The target is a helix-turn-helix domain-containing protein.

Target sequence: MSEELAIARRAVQLYAETHPRPVHVTQTQAAEMLGITARTVHTLVRTGKLKLNGLGRIPIAQIDELIAARNA

Starting nanobody, numbered sequentially along the chain: EVQLLESGGGLVQAGDSLRLSCAASGRTRRTLFMGWFRQAPGKEREFVAAILWEFDIPYYADSVKGRFTISRDNAKNTVYLQMNSLKPEDTAIYYCAAQRYGAGGEPEEPEKYAYWGQGTQVTVSS

A model of the two together, with the target as the first chain:
Amino acid sequence: MSEELAIARRAVQLYAETHPRPVHVTQTQAAEMLGITARTVHTLVRTGKLKLNGLGRIPIAQIDELIAARNA
Amino acid sequence: EVQLLESGGGLVQAGDSLRLSCAASGRTRRTLFMGWFRQAPGKEREFVAAILWEFDIPYYADSVKGRFTISRDNAKNTVYLQMNSLKPEDTAIYYCAAQRYGAGGEPEEPEKYAYWGQGTQVTVSS
């Protein structure tokens, strides 16, 4: 493992340990997490397959449910 | 990985209907889009229709909207293309294709589809 990769891994680990997961995410963040395009996320919101909260963001639990279902 | 097997092609008259099927096997749970492209002689391959598999959301090329219907049977891992009001311009080899999660593609982008069937010929005579 290269030194740069090891440093990056440690930085991600430290960040995760000191920064709680967000309660909700933007549509762009959801696209990155789901491995799809922002256009596809927009379609999922428009069709009611993903729901926005009162702040116009996607509660992270919905993302977790989709990832879990994909792996089931 | 994923294997795709098309069926249902043939020779029909203008105005007729035809139904294509594509059965998927292998590791199908990671399928994002599944759908159809076509290629006529001397032309580039073009998008026809796709379905966002997990959510059953269809997408169509403008040239086939209102005439073609894509659907899926999740239990059979099969996508269907119902082609109504066929025209001679619909004559082509029709390919089933699948795009995985993570490819980062739109439904109409053939370069984002990793899995392709062998193709089935549809010929519409005037």

Every structure and outcome described here is computed by a structure prediction model; none has been tested at the bench.

## Variant 1: Phe55, Tyr101 and Gly102

Against the starting design, which is the first lead, p.Phe55Tyr/p.Tyr101Ser/p.Gly102Asp is predicted to leave the nanobody a poorer binder. The lead stays as it was. Phe55, in CDR2, packs on target Leu44, Lys49 and Leu66. In CDR3, Tyr101 packs on target Ile36 and Arg70, while Gly102 shares a backbone-to-backbone hydrogen bond with target Gly35. The variant has no reliable modelled pose, so its new contacts cannot be read. Serine is much smaller than tyrosine and probably fills less of the space beside Ile36 and Arg70, but with three substitutions made together, none can be singled out.

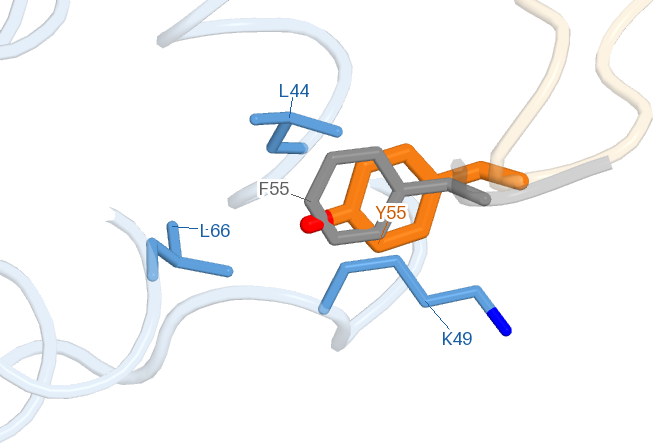
Close-up of p.Phe55Tyr near target Leu44, Lys49 and Leu66, with the old side chain in gray, the new one in orange and the target's residues in blue. In every panel, a dashed line is a polar contact in that particular model; some don't hold up in repeat predictions, and the text doesn't count them.

## Variant 2: Gly105

When p.Gly105Leu is applied to the current lead, contact with the target is predicted to weaken greatly, and the substitution is not carried forward. Gly105 sits in CDR3 and makes only a light contact with target Thr37. The model does not settle on a dependable position for the leucine variant, so there is no new contact to compare. Leucine adds a bulky side chain where glycine has none, and a likely reason for the result is that this stretch of the loop has little room for it.

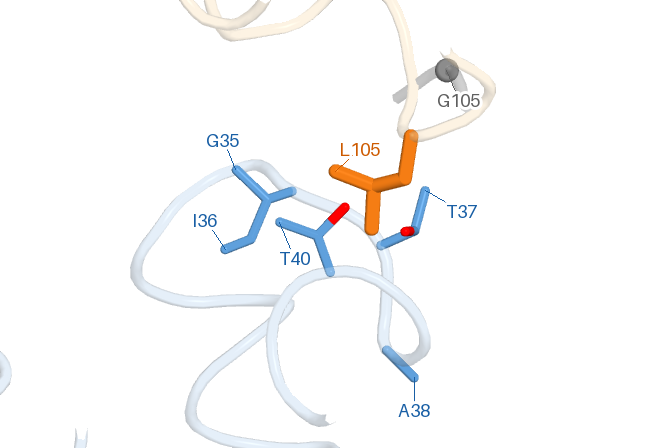
Close-up of p.Gly105Leu, laid onto the earlier design's pose, with target Gly35, Ile36, Thr37, Ala38 and Thr40.

## Variant 3: Glu54 and Ala103

Judged against the current lead, the p.Glu54Gln/p.Ala103Ser variant's predicted hold on the target is much firmer, and it becomes the new lead. Glu54, in CDR2, only grazes target Leu66. As glutamine, the side chain hydrogen-bonds to the backbone of Leu66 and packs on target Arg70. Ala103, in CDR3, has no steady contact with the target; Ser103 lightly touches Gly35. There is a cost, since binder Arg29 loses its hydrogen bond to the backbone of target Ala72 and its packing there. The new contacts at position 54 are the more substantial, which suggests a larger role for glutamine, but the two substitutions are not separated.

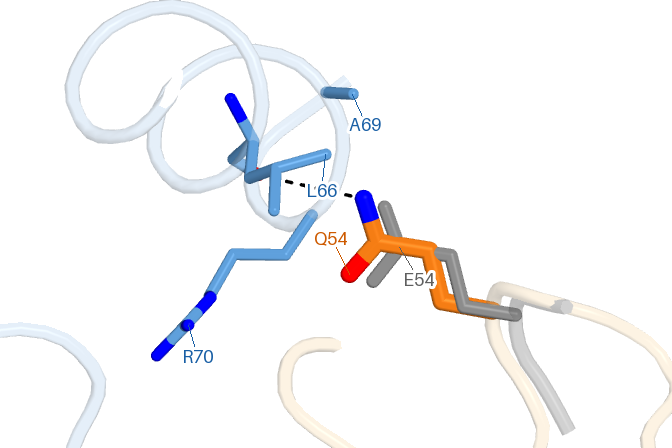
Close-up of p.Glu54Gln with target Leu66, Ala69 and Arg70.

## Variant 4: Tyr101

Against the current lead, p.Tyr101Phe is predicted to leave the nanobody a poorer binder, so Tyr101 is kept. This CDR3 residue packs on target Ile36 and Arg70, and phenylalanine packs on the same two residues. The substitution removes only the tyrosine's hydroxyl group. Losing that polar group may matter beside a charged arginine, but the modelled contacts are the same before and after and do not themselves explain the decline.

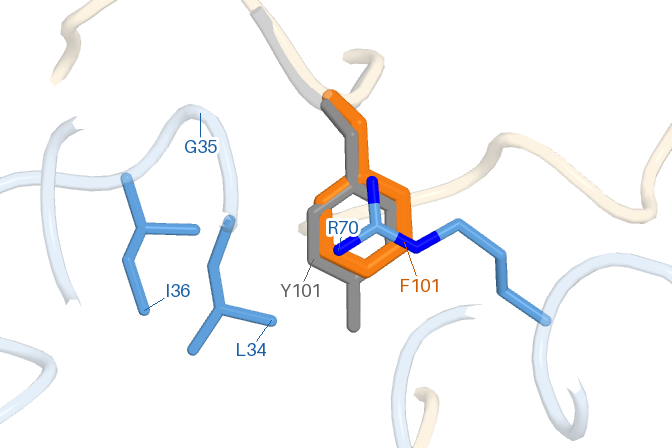
Close-up of p.Tyr101Phe with target Leu34, Gly35, Ile36 and Arg70.

## Variant 5: Pro107

When p.Pro107Val is applied, contact with the target is predicted to persist at about the same overall strength. The current lead is retained, with proline in place. Pro107 lies in CDR3 and packs on target Arg39; Val107 touches that arginine only lightly. The binder's Glu106 and Glu108 both form salt bridges with Arg39 in the starting model, so the small nonpolar contact from position 107 is probably a minor part of what holds this arginine.

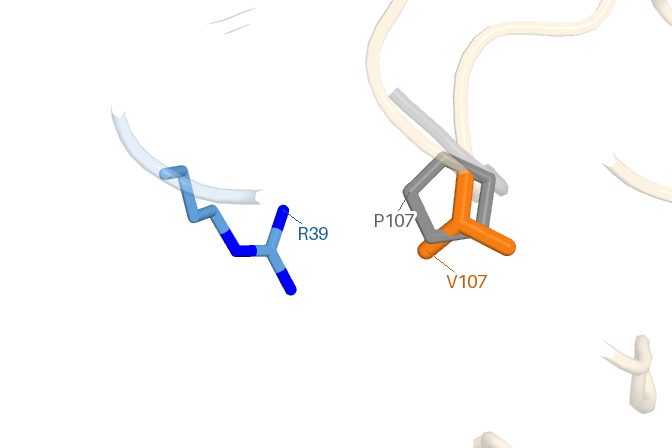
Close-up of p.Pro107Val with target Arg39.

## Variant 6: Gly104

Judged against the current lead, the p.Gly104Phe variant's predicted hold on the target is firmer, and Phe104 is carried forward in the new lead. Gly104, in CDR3, has no side chain and lightly touches target Thr37. Phenylalanine instead packs on target Gly35 and Ile36, in the loop between two target helices. The likely gain is a broad nonpolar surface set against Ile36. Because this is a single substitution, the predicted improvement belongs to it alone.

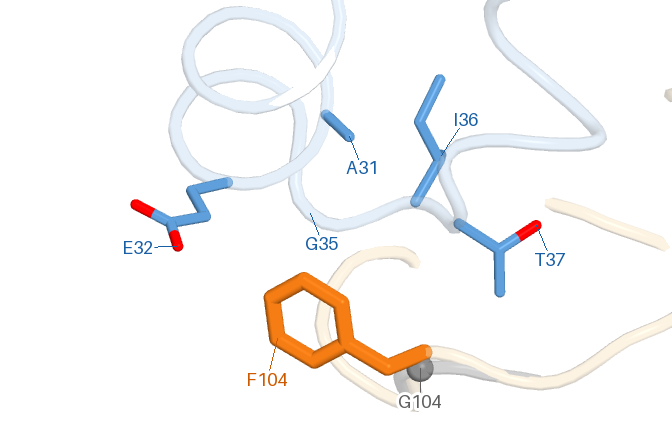
Close-up of p.Gly104Phe with target Ala31, Glu32, Gly35, Ile36 and Thr37.

## Variant 7: Gln54, Arg100 and Phe104

Against the current lead, p.Gln54Glu/p.Arg100Leu/p.Phe104Arg is predicted to leave the nanobody a much poorer binder. None of the three is kept. In CDR2, Glu54 loses the hydrogen bond that Gln54 makes to the backbone of target Leu66, keeping light contact with Leu66 and Ala69. In CDR3, Arg104 gains a salt bridge with target Glu32 and still packs on Gly35, but gives up the packing on Ile36. Position 100 has no steady target contact either way, and Arg29 regains its hydrogen bond to the backbone of Ala72. The new salt bridge evidently does not make up for the combined changes, whose separate effects remain unknown.

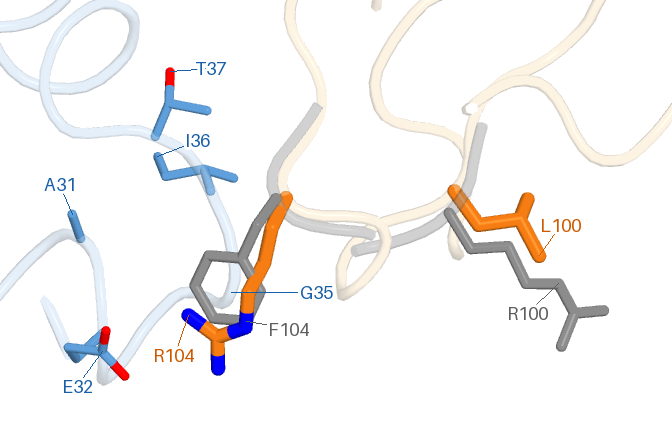
Close-up of p.Phe104Arg and p.Arg100Leu with target Ala31, Glu32, Gly35, Ile36 and Thr37.

## Variant 8: Phe33, Leu52 and Phe55

When p.Phe33Tyr/p.Leu52Ile/p.Phe55Ile is applied, contact with the target is predicted to weaken greatly, and the current lead stands. In CDR1, Tyr33 gains a hydrogen bond to target Thr40, which Phe33 only brushes. In CDR2, Leu52 packs on Thr40, whereas Ile52 makes light contact with Thr43 and Leu44. Phe55 packs on Leu44, Lys49 and Leu66; Ile55, smaller and not aromatic, grazes Leu44, Thr47 and Lys49. Gln54 also loses its hydrogen bond to the Leu66 backbone. Thinner nonpolar packing across CDR2 may outweigh the added hydrogen bonds, including one from Tyr59 to Thr43, though the substitutions were made together.

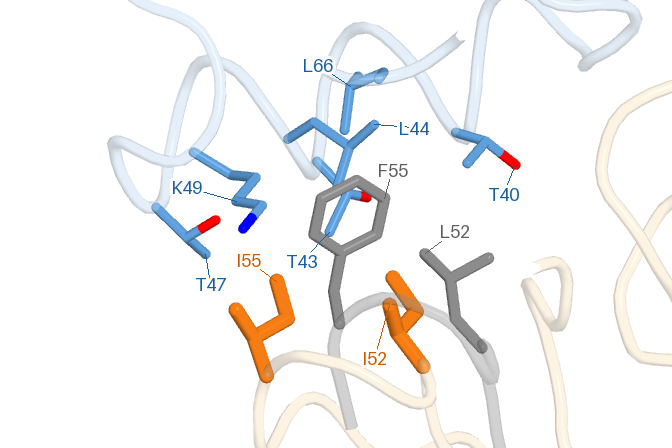
Close-up of p.Phe55Ile and p.Leu52Ile with target Thr40, Thr43, Leu44, Thr47, Lys49 and Leu66.

## Variant 9: Ile57, Tyr59 and Tyr101

Judged against the current lead, the p.Ile57Val/p.Tyr59Val/p.Tyr101Arg variant's predicted hold on the target is far looser, and nothing is carried forward. Ile57, in CDR2, packs on target Thr43 and Thr47, and nearby Tyr59 lightly touches Arg39 and Thr43. Tyr101, in CDR3, packs on Ile36 and Arg70. The model gives no trustworthy placement for the variant, so the replacement contacts are unknown. One plausible problem is charge: Arg101 would bring a second positive group towards target Arg70. The shared result cannot be assigned to that substitution alone.

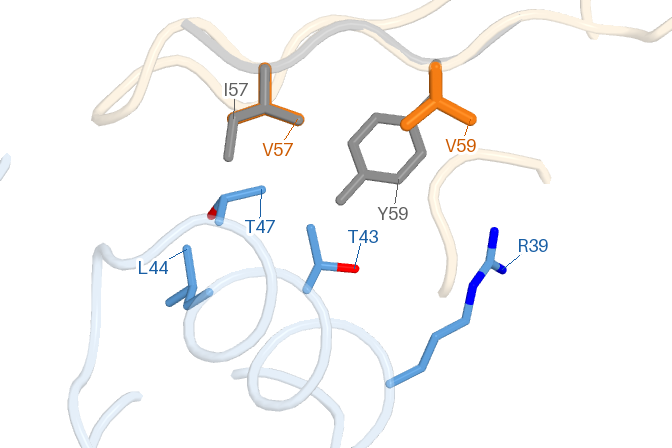
Close-up of p.Ile57Val and p.Tyr59Val, laid onto the earlier design's pose, with target Arg39, Thr43, Leu44 and Thr47.

## Variant 10: Arg30, Ile57 and Phe104

Against the current lead, p.Arg30Gly/p.Ile57Val/p.Phe104Gly is predicted to leave the nanobody a much poorer binder, and the lead is unchanged. In CDR1, Arg30 lightly touches target Asn71, and Gly30 lightly touches Arg70. In CDR2, Ile57 packs on Thr43 and Thr47, but the shorter Val57 only grazes them. In CDR3, removing the Phe104 side chain ends the packing on Gly35 and Ile36, leaving slight contact with Gly35 and Thr37. Leu52 gains packing on Leu44. The lost nonpolar surface at 57 and 104 is a reasonable explanation, without showing which loss matters more.

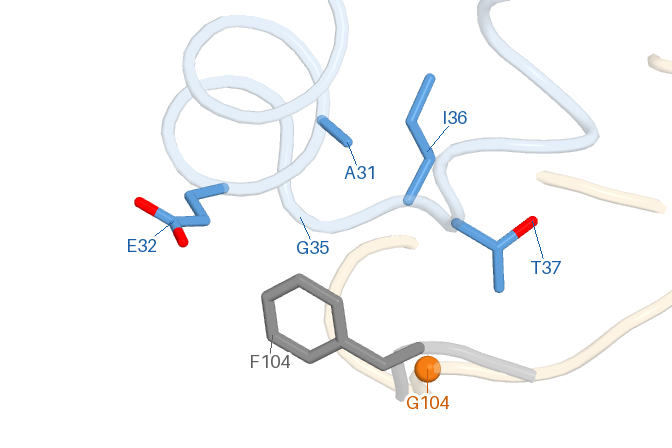
Close-up of p.Phe104Gly with target Ala31, Glu32, Gly35, Ile36 and Thr37.

## Variant 11: Thr31

When p.Thr31Ile is applied, contact with the target is predicted to persist essentially unchanged, and the current lead keeps its threonine. Position 31 is in CDR1 and has no steady contact with the target as either residue. Isoleucine is larger and less polar than threonine, but with no regular partner on the target, that difference has little to act on.

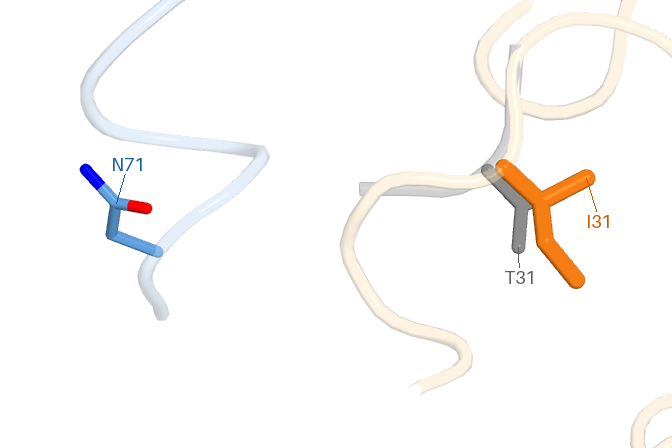
Close-up of p.Thr31Ile with target Asn71.

## Variant 12: Phe55 and Gln99

Judged against the current lead, the p.Phe55Glu/p.Gln99Leu variant's predicted hold on the target is looser, so neither substitution is adopted. Glu55, in CDR2, still packs on target Leu44 and Lys49 but no longer on Leu66. Position 99, in CDR3, lacks steady target contact before and after. Leu52 gains packing on Leu44 and Tyr59 gains a hydrogen bond to Thr43, while Gln54 loses its bond to the Leu66 backbone. Glutamate's charge is opposite to that of Lys49, yet here that apparent match does not offset the other changes.

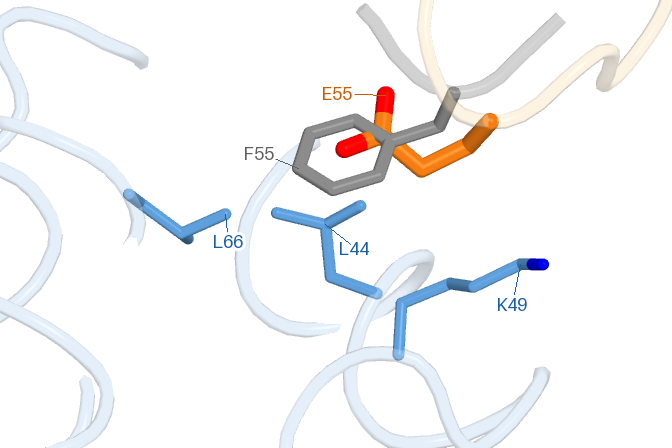
Close-up of p.Phe55Glu with target Leu44, Lys49 and Leu66.

## Variant 13: Thr28, Phe55 and Phe104

Against the current lead, p.Thr28Ser/p.Phe55Lys/p.Phe104Arg is predicted to leave the nanobody a much poorer binder, and all three are set aside. Thr28, in CDR1, has no steady target contact. Phe55 packs on Leu44, Lys49 and Leu66, and Phe104 on Gly35 and Ile36. No dependable pose is available for the variant. Lys55 would carry the same charge as target Lys49, a probable source of repulsion, but the trial does not isolate it.

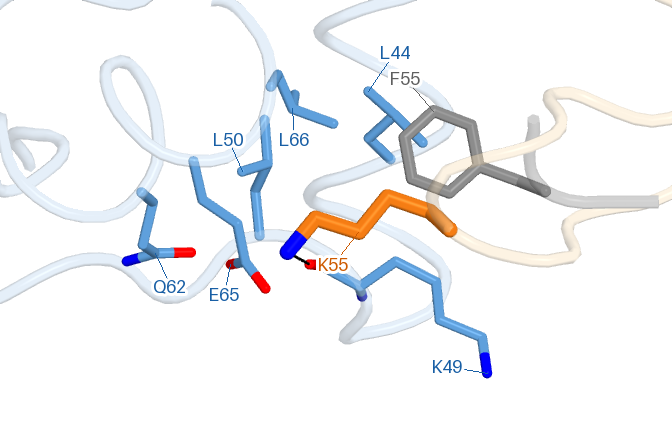
Close-up of p.Phe55Lys with target Leu44, Lys49, Leu50, Gln62, Glu65 and Leu66.

## Variant 14: Leu32, Phe55 and Gln99

When p.Leu32Ala/p.Phe55Glu/p.Gln99Leu is applied, contact with the target is predicted to strengthen, and all three substitutions enter the new lead. Leu32, in CDR1, packs on target Ile36; the smaller Ala32 only touches it. Glu55 again packs on Leu44 and Lys49 without Leu66, and position 99 still makes no steady contact. Leu52 gains packing on Leu44, and Tyr101 gains a hydrogen bond to Arg70. Variant 12 carried the same changes at 55 and 99 in the same lead and was poorer, so p.Leu32Ala makes the difference in this setting. Trimming leucine may give neighboring residues room to settle, though this remains an inference.

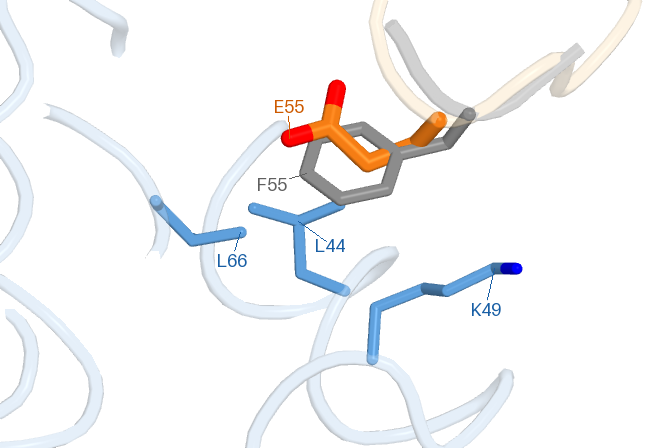
Close-up of p.Phe55Glu with target Leu44, Lys49 and Leu66.

## Variant 15: Arg29, Tyr59 and Glu106

Judged against the current lead, the p.Arg29Phe/p.Tyr59Arg/p.Glu106Gln variant's predicted hold on the target is far looser, and the lead remains in place. Arg29, in CDR1, hydrogen-bonds to the backbone of target Asn71. Tyr59, in CDR2, lightly touches Thr40 and Thr43. Glu106, in CDR3, has a hydrogen bond to Thr37, packs on Thr37 and Arg39, and forms a salt bridge with Arg39. The variant lacks a reliable pose. Glutamine is uncharged and cannot keep that salt bridge, a likely part of the loss, but the other two substitutions may also contribute.

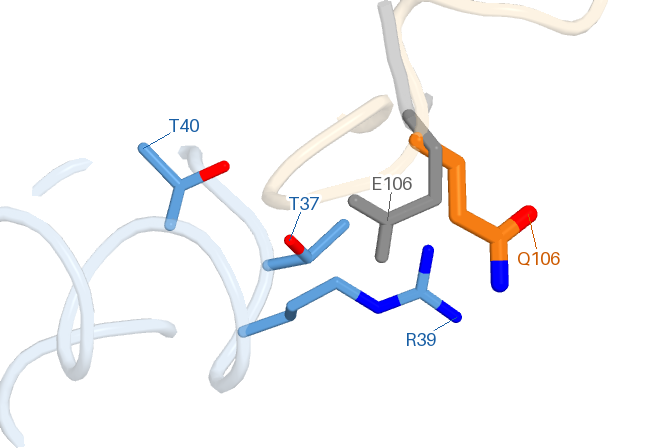
Close-up of p.Glu106Gln, laid onto the earlier design's pose, with target Thr37, Arg39 and Thr40.

## Variant 16: Tyr101

Against the current lead, p.Tyr101Trp is predicted to leave the nanobody a poorer binder, and Tyr101 stays. In this lead, the CDR3 tyrosine packs on target Ile36 and Arg70 and hydrogen-bonds to Arg70. Tryptophan keeps only the packing on Arg70. It is aromatic but larger, and its bulk probably fits less well between these two partners.

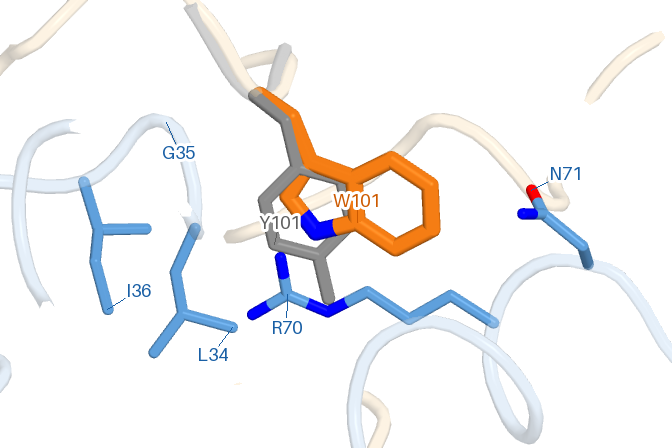
Close-up of p.Tyr101Trp with target Leu34, Gly35, Ile36, Arg70 and Asn71.

## The final design

The best design overall is the lead set by variant 14, and it is predicted to bind far better than the starting nanobody. It carries p.Leu32Ala/p.Glu54Gln/p.Phe55Glu/p.Gln99Leu/p.Ala103Ser/p.Gly104Phe.

Final nanobody sequence: EVQLLESGGGLVQAGDSLRLSCAASGRTRRTAFMGWFRQAPGKEREFVAAILWQEDIPYYADSVKGRFTISRDNAKNTVYLQMNSLKPEDTAIYYCAALRYGSFGEPEEPEKYAYWGQGTQVTVSS

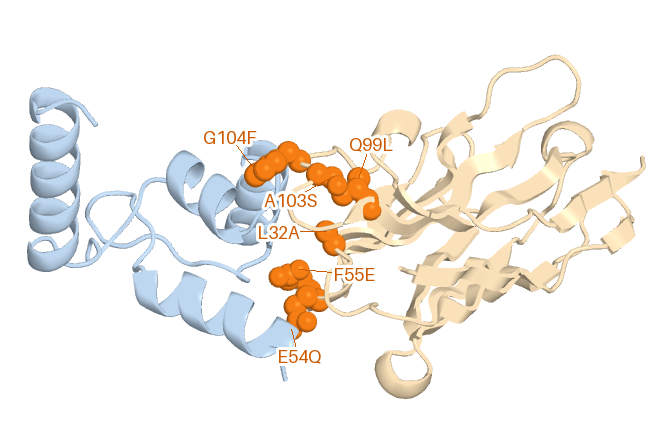
The whole final complex, with the target in pale blue, the nanobody in pale orange and the side chains that differ from the start as orange spheres.

## What this target wants from a binder

The predictions favor a CDR3 that covers the target's Gly35–Ile36–Thr37 loop and reaches Arg39 and Arg70. Tyrosine is the preferred residue at 101: phenylalanine and tryptophan are each poorer alone, and serine and arginine appear only in poorer combinations. At 104, phenylalanine improves on glycine by itself, while arginine and a return to glycine occur only in much poorer combinations. Gly105 should stay small. Glu106 and Glu108 suit the positive charge of Arg39, although 108 was never varied and 106 only alongside other changes.

In CDR2, leucine at 52 and isoleucine at 57 supply nonpolar packing against the helix bearing Thr40, Thr43, Leu44 and Thr47; their replacements fared badly, but always in company. Glutamine at 54 is favored over glutamate, with the same caution. Position 55 depends on its surroundings: glutamate, near Lys49, belongs to the best design only together with alanine at 32, and tyrosine, isoleucine and lysine appear only in poorer variants.

The changes to avoid are bulk at 105, loss of the aromatic ring at 104, and any replacement of Tyr101 tried so far. A new charge pair is no guarantee of improvement, as Arg104 with Glu32 shows. Positions 31 and 107 tolerate the single changes tried, so they offer freedom but no predicted gain.